# Nanobody substitutions against an anti-sigma factor antagonist

The target was an anti-sigma factor antagonist from the FCB group.

Target sequence: MEIKEHKEGNIIILEPNGRLDTNTSDEFEAKLVGLTDEEELRLVIDLIHVDYISSAGLRVLLMAAKKLKIMNGSIVLCSMSNHIKEVFDIAGFTPIFSIEHSRDKAIESLR

Starting nanobody, numbered sequentially along the chain: QVQLVESGGGLVQAGDSLRLSCAASGRTESLFAMGWFRQAPGKERERVASINVATGATDYADSVKGRFTISRDNAKRTLYLQMNTLKPEDTAVYYCAALTFGMLTYWGQGTQVTVSS

A model of the two together, with the target as the first chain:
């Protein structure tokens, strides 16, 4: 899985590309853990190129949100497809996450 | 591979209660989560409540907390929404939804709930 990384001020923007599933979730989790270990605690996850999230992918995002909350950081998800929005809504995950329509809105929400 | 059929809607007065049912059939063993949604005329569909099938953990929209209760009867494969203290703003088509472990979503056809003042 390719994960583009960009930094704006104290905000790290990650743009994973493709599927967030059992085959890619360990790599994505390791990236998130590495950032929090380096005390990068303001994260935007831009899902614009993510077309599928499995239960394993959801678990990684939930763990990251919990860890960052404990560390007084923040994680914001953005650019969800309609299908991913439905998954989050039915699963009851929408109120757990900070979700914005676009990357620009996600960055703004963290300033 | 999952079919959902809602029932129990109708016309009631403000303050009344209703219980909606959603019968699930097909490969219901694959279900991860279920929920109730509603759509009023001219508005976007909104989440009302959700339940995790394995744990029973529930979540509610703020507008219905304390008035509505989601529950599931595993033996009957039926999801319920108990709606108490109904208000005119609860008027909508109510939809049952399900999410599988394969991340597929399924929707019922909806049942109309109308609350008159």
């Amino acid at each position: 899985m390719e994960i583009k990384e960009h930094k704006e001020g104290n905000i790290i923007i990650l743009e994973p590309n493709g599927r967030l599933d059992t085959n890619t979730s360990d790599e994505f989790e390791a990236k998130l853990v590495g950032l929090t270990d380096e005390e990068e605690l303001r994260l935007v996850i831009d899902l614009i190129h993510v077309d599928y999230i499995s239960s394993a992918g959801l678990r990684v995002l939930l763990m990251a949100a919990k860890k960052l909350k404990i560390m007084n950081g923040s994680i914001v998800l953005c650019s969800m497809s309609n299908h991913i929005k439905e998954v989050f809504d039915i699963a009851g995950f929408t109120p757990i996450f900070s979700i914005e329509h676009s990357r620009d809105k996600a960055i703004e929400s963290l300033r | 591979q999952v079919q959902l059929v809602e029932s129990g809607g109708g016309l009631v007065q403000a303050g009344d209660s209703l219980r909606l049912s959603c019968a699930a059939s097909g490969r219901t063993e694959s279900l991860f989560a279920m929920g109730w949604f509603r759509q009023a005329p001219g508005k976007e569909r909104e989440r009302v409540a959700s339940i995790n099938v394995a744990t029973g953990a529930t979540d509610y929209a703020d507008s219905v907390k304390g008035r509505f209760t989601i529950s599931r009867d595993n033996a009957k494969r039926t999801l319920y929404l108990q709606m108490n203290t109904l208000k005119p703003e609860d008027t909508a088509v109510y939809y049952c939804a399900a999410l599988t472990f394969g991340m597929l979503t399924y929707w019922g056809q909806g049942t109309q709930v109308t609350v008159s003042s």

All structures and binding effects described here came from computational prediction, not laboratory measurement.

1. For the binder carrying Leu99Phe, Met103Asn and Thr105Lys, predicted association was strongly disfavored relative to the parent sequence, here the starting design. These CDR3 positions had supplied nonpolar contacts, Leu99 with target Val87, Ile90 and Ala91 and Met103 with target Tyr52, Ser54, Ser55 and Leu58, while Thr105 hydrogen-bonded to target Glu86. The variant could not be placed reliably, so the cause remained unclear.

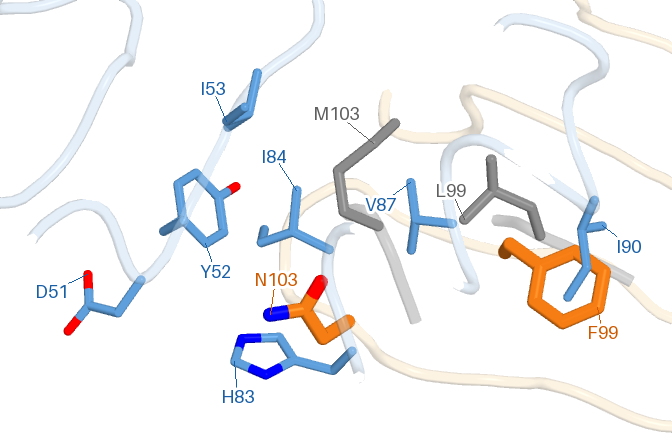
Met103Asn and Leu99Phe near target Tyr52, Val87 and Ile90, with old side chains gray, new ones orange and target residues blue. Throughout, dashed lines are the polar contacts of just the one model drawn; the text counts only contacts that most of the models share.

2. Introducing Asn52Leu, Thr55Ser and Asp59Asn into CDR2 increased predicted affinity. Binder Asn52 had lacked a steady contact, whereas leucine rested against target Ala91, a plausible hydrophobic gain. Binder position 55 stayed out of contact, and Asn59 only grazed target Gly92 and Pro95. All three substitutions entered the parent sequence, their separate contributions unknown.

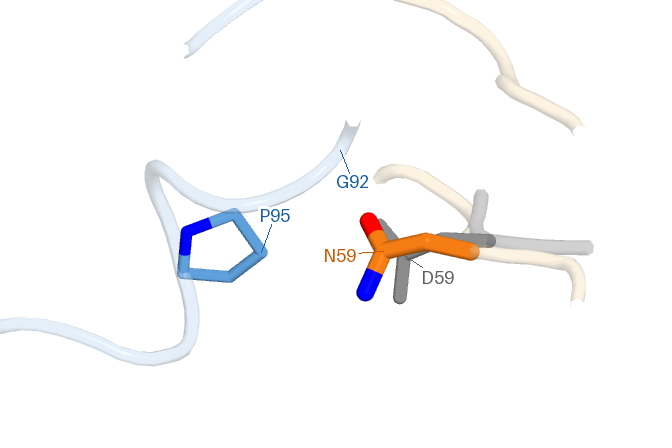
Asp59Asn beside target Gly92 and Pro95.

3. With Ser50Pro and Phe101Gly in place, modelled binding was stronger than for the parent sequence. In CDR2, Ser50 had only brushed the target, but the proline ring lay against target Gly92, and binder Asn59 gained a hydrogen bond to that glycine's backbone. Glycine leaves its backbone exposed, which may favor such a close approach. CDR3 position 101 made no steady contact either way. Both substitutions were kept.

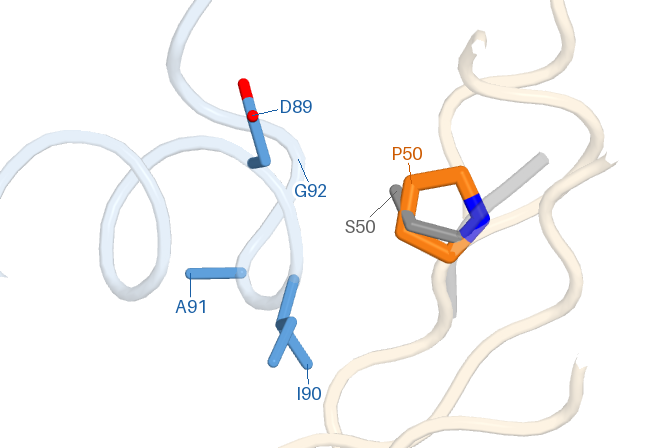
Ser50Pro beside target Ile90, Ala91 and Gly92.

4. The variant with Ser30Thr and Asn59Asp was predicted to bind more loosely than the parent sequence. Position 30, in CDR1, stayed out of contact. Asp59 lost the hydrogen bond to target Gly92, perhaps because aspartate, unlike asparagine, has no side-chain donor for a backbone carbonyl. Binder Arg47 also left target Pro95. Neither substitution was kept.

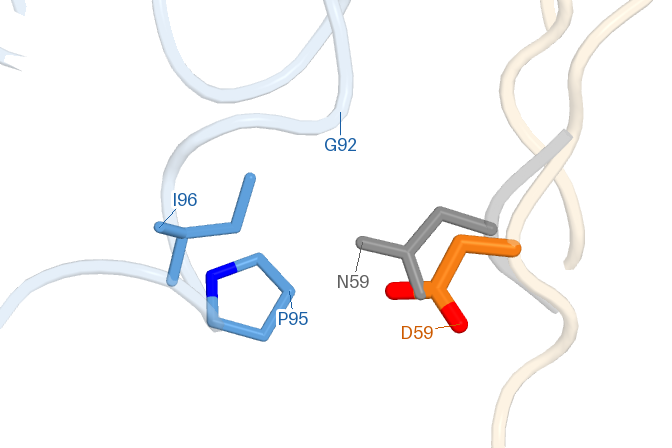
Asn59Asp near target Gly92, Pro95 and Ile96.

5. Versus the parent sequence, the Leu52Phe and Ala98Val variant was predicted to be much the weaker binder. Binder Phe52 met target Phe93 in place of Ala91, and binder Arg47 lost target Pro95, suggesting that the rigid ring fitted less well than leucine. CDR3 position 98 only skimmed target Ile90 before and after. The pair was discarded.

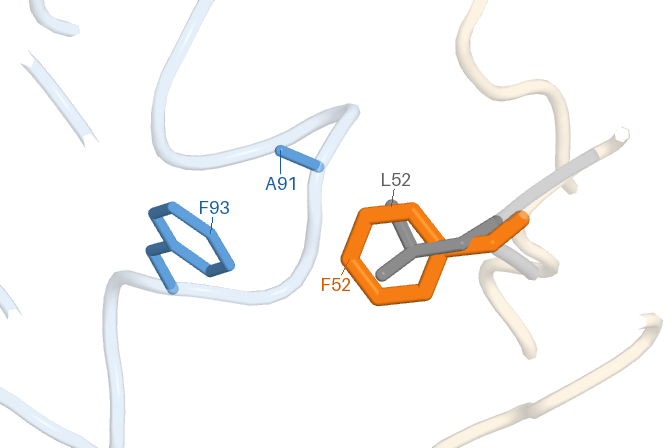
Leu52Phe beside target Ala91 and Phe93.

6. With Ala97Leu and Gly102Arg, computed affinity diminished sharply. In CDR3, Ala97 had sat against target Ile90, and Gly102 had lightly touched target Tyr52. Enlarging two such small residues may have crowded the interface, but no dependable binding arrangement emerged to show this. The parent sequence stood.

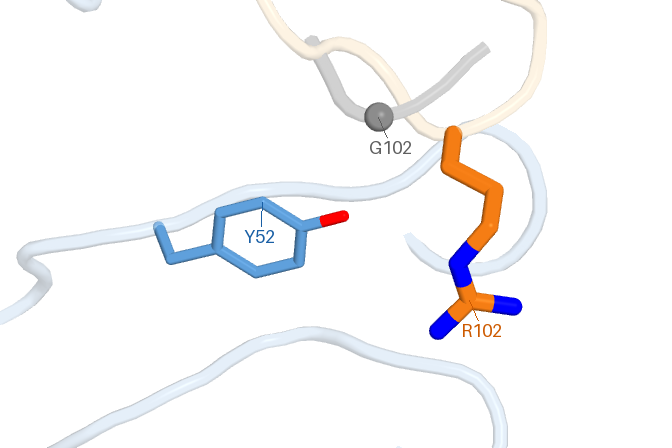
Gly102Arg beside target Tyr52.

7. For the binder carrying Leu52Tyr and Gly101Ser, modelled association was strongly disfavored relative to the parent sequence. The new tyrosine kept leucine's contact with target Ala91 and added a hydrogen bond to its backbone, but binder Asn59 lost its bond to target Gly92. Ser101 made no steady contact. As in variant 5, an aromatic ring may have disturbed the CDR2 fit. Both substitutions were dropped.

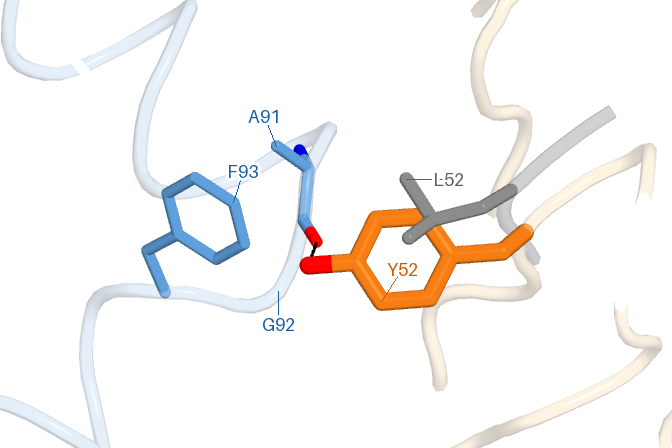
Leu52Tyr beside target Ala91, Gly92 and Phe93.

8. Introducing Pro50Ser and Thr105Ala left predicted affinity about unchanged. Ser50 loosened the contact with target Gly92, and binder Asn59 lost its hydrogen bond there. Ala105 still touched target Glu86 but gave up threonine's hydrogen bond and its contact with target Ile90. New contacts, binder Phe32 with target Leu58 and binder Ala33 with target Ala91, may have compensated. Neither hydrogen bond appeared indispensable, though the parent sequence was retained.

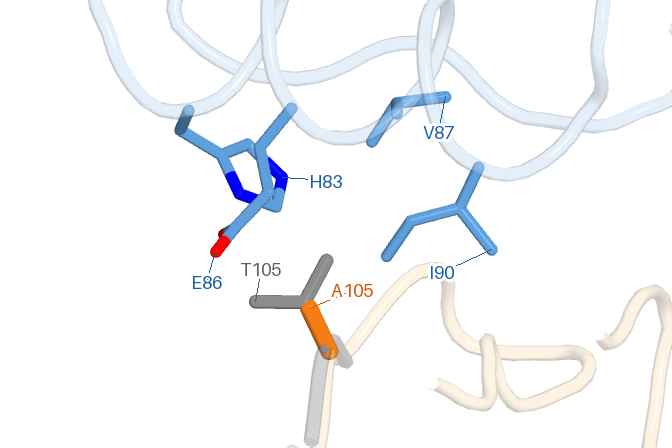
Thr105Ala near target His83, Glu86, Val87 and Ile90.

9. With Met103Phe and Thr105Val in place, computed binding was far weaker than for the parent sequence. Phe103 reached target Ile53 and Leu58 but lost methionine's contact with target Tyr52 and the backbone hydrogen bond to target His83. A flexible chain may suit this site better than a ring. Val105 preserved threonine's packing without its hydrogen bond, and framework Trp107 left target Glu86. Neither substitution was kept.

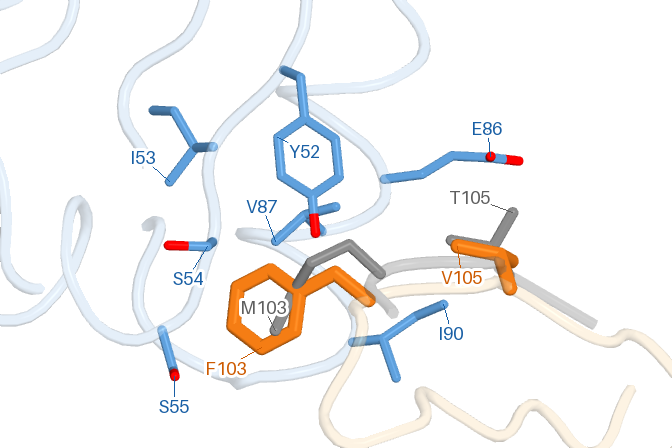
Met103Phe and Thr105Val among target Tyr52, Ile53, Ser55, Glu86 and Ile90.

10. The variant with Leu99Met and Thr105Ile was expected to be a looser binder than the parent sequence. Met99 added target Ala91 to leucine's contacts. Ile105 stayed against target Glu86 and Ile90 without the hydrogen bond, while binder Met103 gained target Leu58 but lost its bond to target His83. These exchanges did not clearly explain the decline, and the pair was set aside.

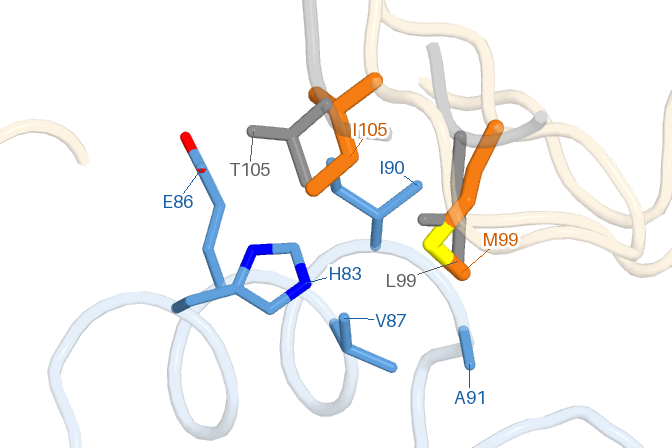
Thr105Ile and Leu99Met near target Glu86, Val87, Ile90 and Ala91.

11. Versus the parent sequence, the Phe32Tyr and Thr105Tyr variant was predicted to be the stronger binder. In CDR1, Tyr32 kept phenylalanine's contact with target Ser55 and added target Leu58, which binder Met103 also reached. Tyr105 gave up the hydrogen bond but spanned target His83, Glu86 and Ile90. Broader coverage of these helical surfaces may have outweighed that loss and the withdrawal of binder Ala33 and Leu99 from target Ile90. Both tyrosines joined the parent sequence.

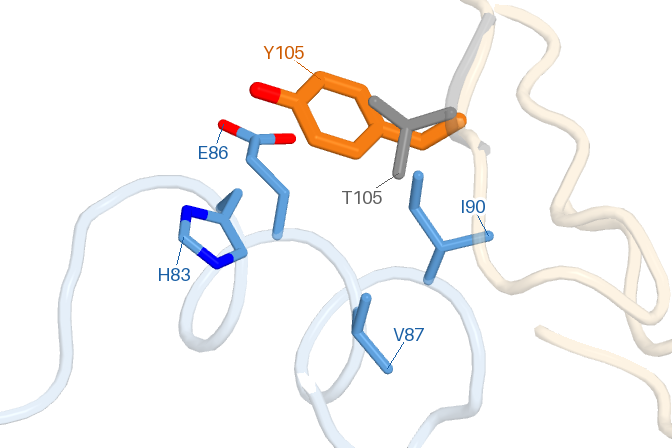
Thr105Tyr beside target His83, Glu86, Val87 and Ile90.

12. With Tyr32Met and Gly101Met, predicted affinity fell below that of the parent sequence. Met32 only grazed target Leu58 and Phe93, and Met101 made no steady contact. Binder Met103 also lost target Leu58, and binder Leu52 lost target Phe93, suggesting that the tyrosine had supported neighboring contacts. The parent sequence was unchanged.

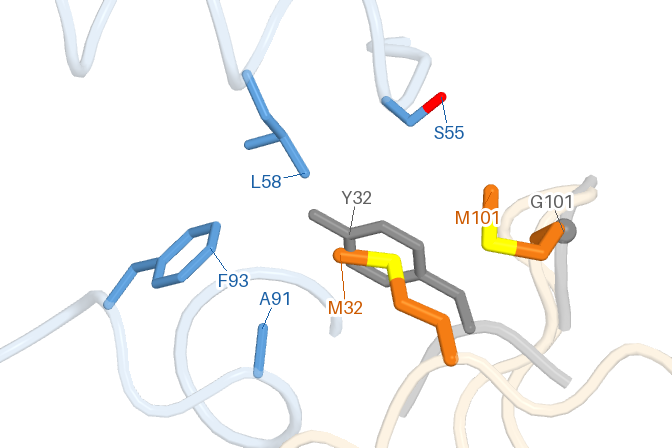
Tyr32Met and Gly101Met, with target Ser55, Leu58, Ala91 and Phe93.

13. For the binder carrying Tyr32Asp and Gly102Asp, computed association was heavily disfavored relative to the parent sequence. Asp32 scarcely reached target Ser55, and binder positions 32 and 103 both lost target Leu58. Asp102 preserved the backbone hydrogen bond to target Tyr52. Lost ring packing, or negative charge near nonpolar surface, could account for the drop. Both substitutions were discarded.

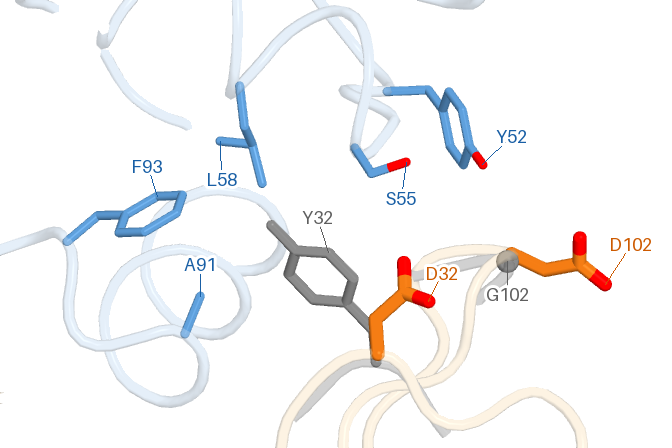
Tyr32Asp and Gly102Asp near target Tyr52, Ser55 and Leu58.

14. Introducing Tyr32Thr, Ala33Phe and Pro50Arg greatly decreased predicted affinity. These removed the ring beside target Ser55 and Leu58 and added bulk where small residues had faced target Ile90, Ala91 and Gly92. Crowding was plausible, but the modelled complex was too uncertain to interpret. None was carried forward.

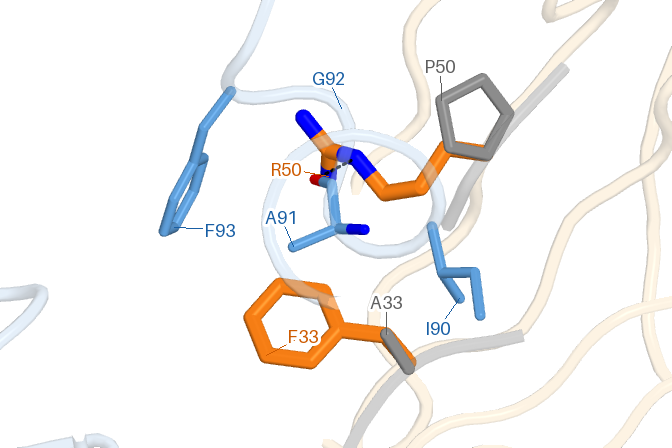
Pro50Arg and Ala33Phe near target Ile90, Ala91, Gly92 and Phe93.

15. With Tyr32His, Asn59Ile and Tyr105Met in place, modelled binding was much weaker than for the parent sequence. His32 traded target Ser55 and Leu58 for Ala91. Ile59, unable to form a side-chain hydrogen bond, touched target Pro95 instead of Gly92, and Met105 exchanged target His83 for Val87. Binder Pro50 and Leu52 lost contacts too, suggesting a shifted interface. The parent sequence stood.

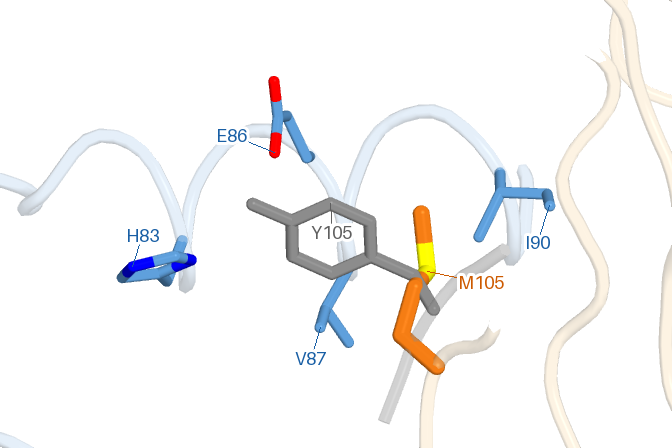
Tyr105Met beside target His83, Glu86, Val87 and Ile90.

16. The variant with Leu52Trp and Met103Phe was predicted to bind far more loosely than the parent sequence. Trp52 replaced leucine's packing on target Ala91 with a hydrogen bond to its backbone, and Phe103 again swapped target Tyr52 for Ile53. Binder Tyr32 lost target Leu58, while binder Asn59 and Trp107 lost their hydrogen bonds to target Gly92 and Glu86, respectively. The added bulk may have displaced these neighbors. Neither substitution was kept.

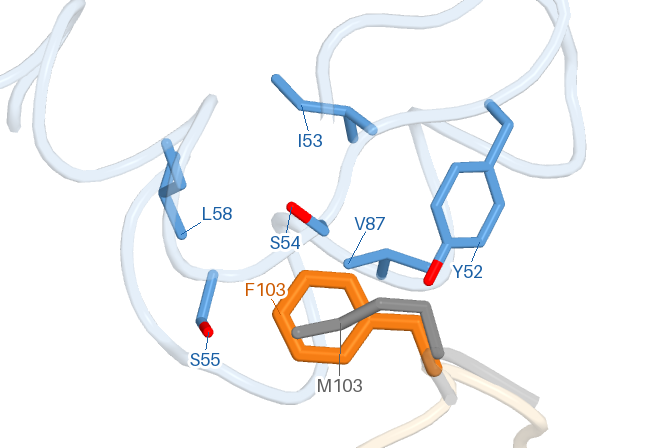
Met103Phe among target Tyr52, Ile53, Ser54, Ser55, Leu58 and Val87.

The best design overall was variant 11, predicted to bind far more strongly than the starting nanobody. It carried Phe32Tyr, Ser50Pro, Asn52Leu, Thr55Ser, Asp59Asn, Phe101Gly and Thr105Tyr.

Final sequence: QVQLVESGGGLVQAGDSLRLSCAASGRTESLYAMGWFRQAPGKERERVAPILVASGATNYADSVKGRFTISRDNAKRTLYLQMNTLKPEDTAVYYCAALTGGMLYYWGQGTQVTVSS

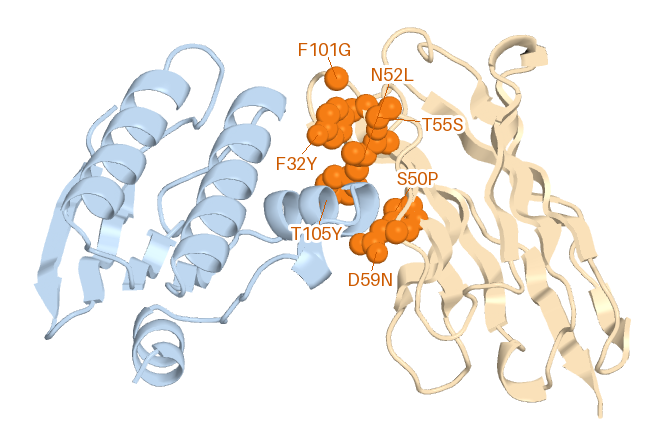
The final complex, with the target pale blue, the binder pale orange and side chains that differ from the start as orange spheres.

The predictions favored covering three parts of this target. Along the helix bearing target His83, Glu86, Val87 and Ile90, they favored a broad Tyr105 with the smaller, nonpolar Ala97 and Leu99. The binder's framework contributed there too: Phe37 and Trp107 rested on target Ile90, Trp107 hydrogen-bonded to target Glu86, and Arg45 formed salt bridges with target Glu86 and Asp89. Around target Tyr52, Ser55 and Leu58, they favored an aromatic Tyr32, a flexible Met103 and a small Gly102. Around target Ala91, Gly92 and Phe93, they favored a compact Pro50, an aliphatic Leu52 and a hydrogen-bond donor such as Asn59.

The predictions disfavored variants with aromatic rings at binder positions 52 or 103, replacements for Tyr32, or bulky residues at 33, 50, 97 or 102. Because substitutions always came in groups, these preferences remained inferences, but overall a snug fit appeared to matter more than any single hydrogen bond.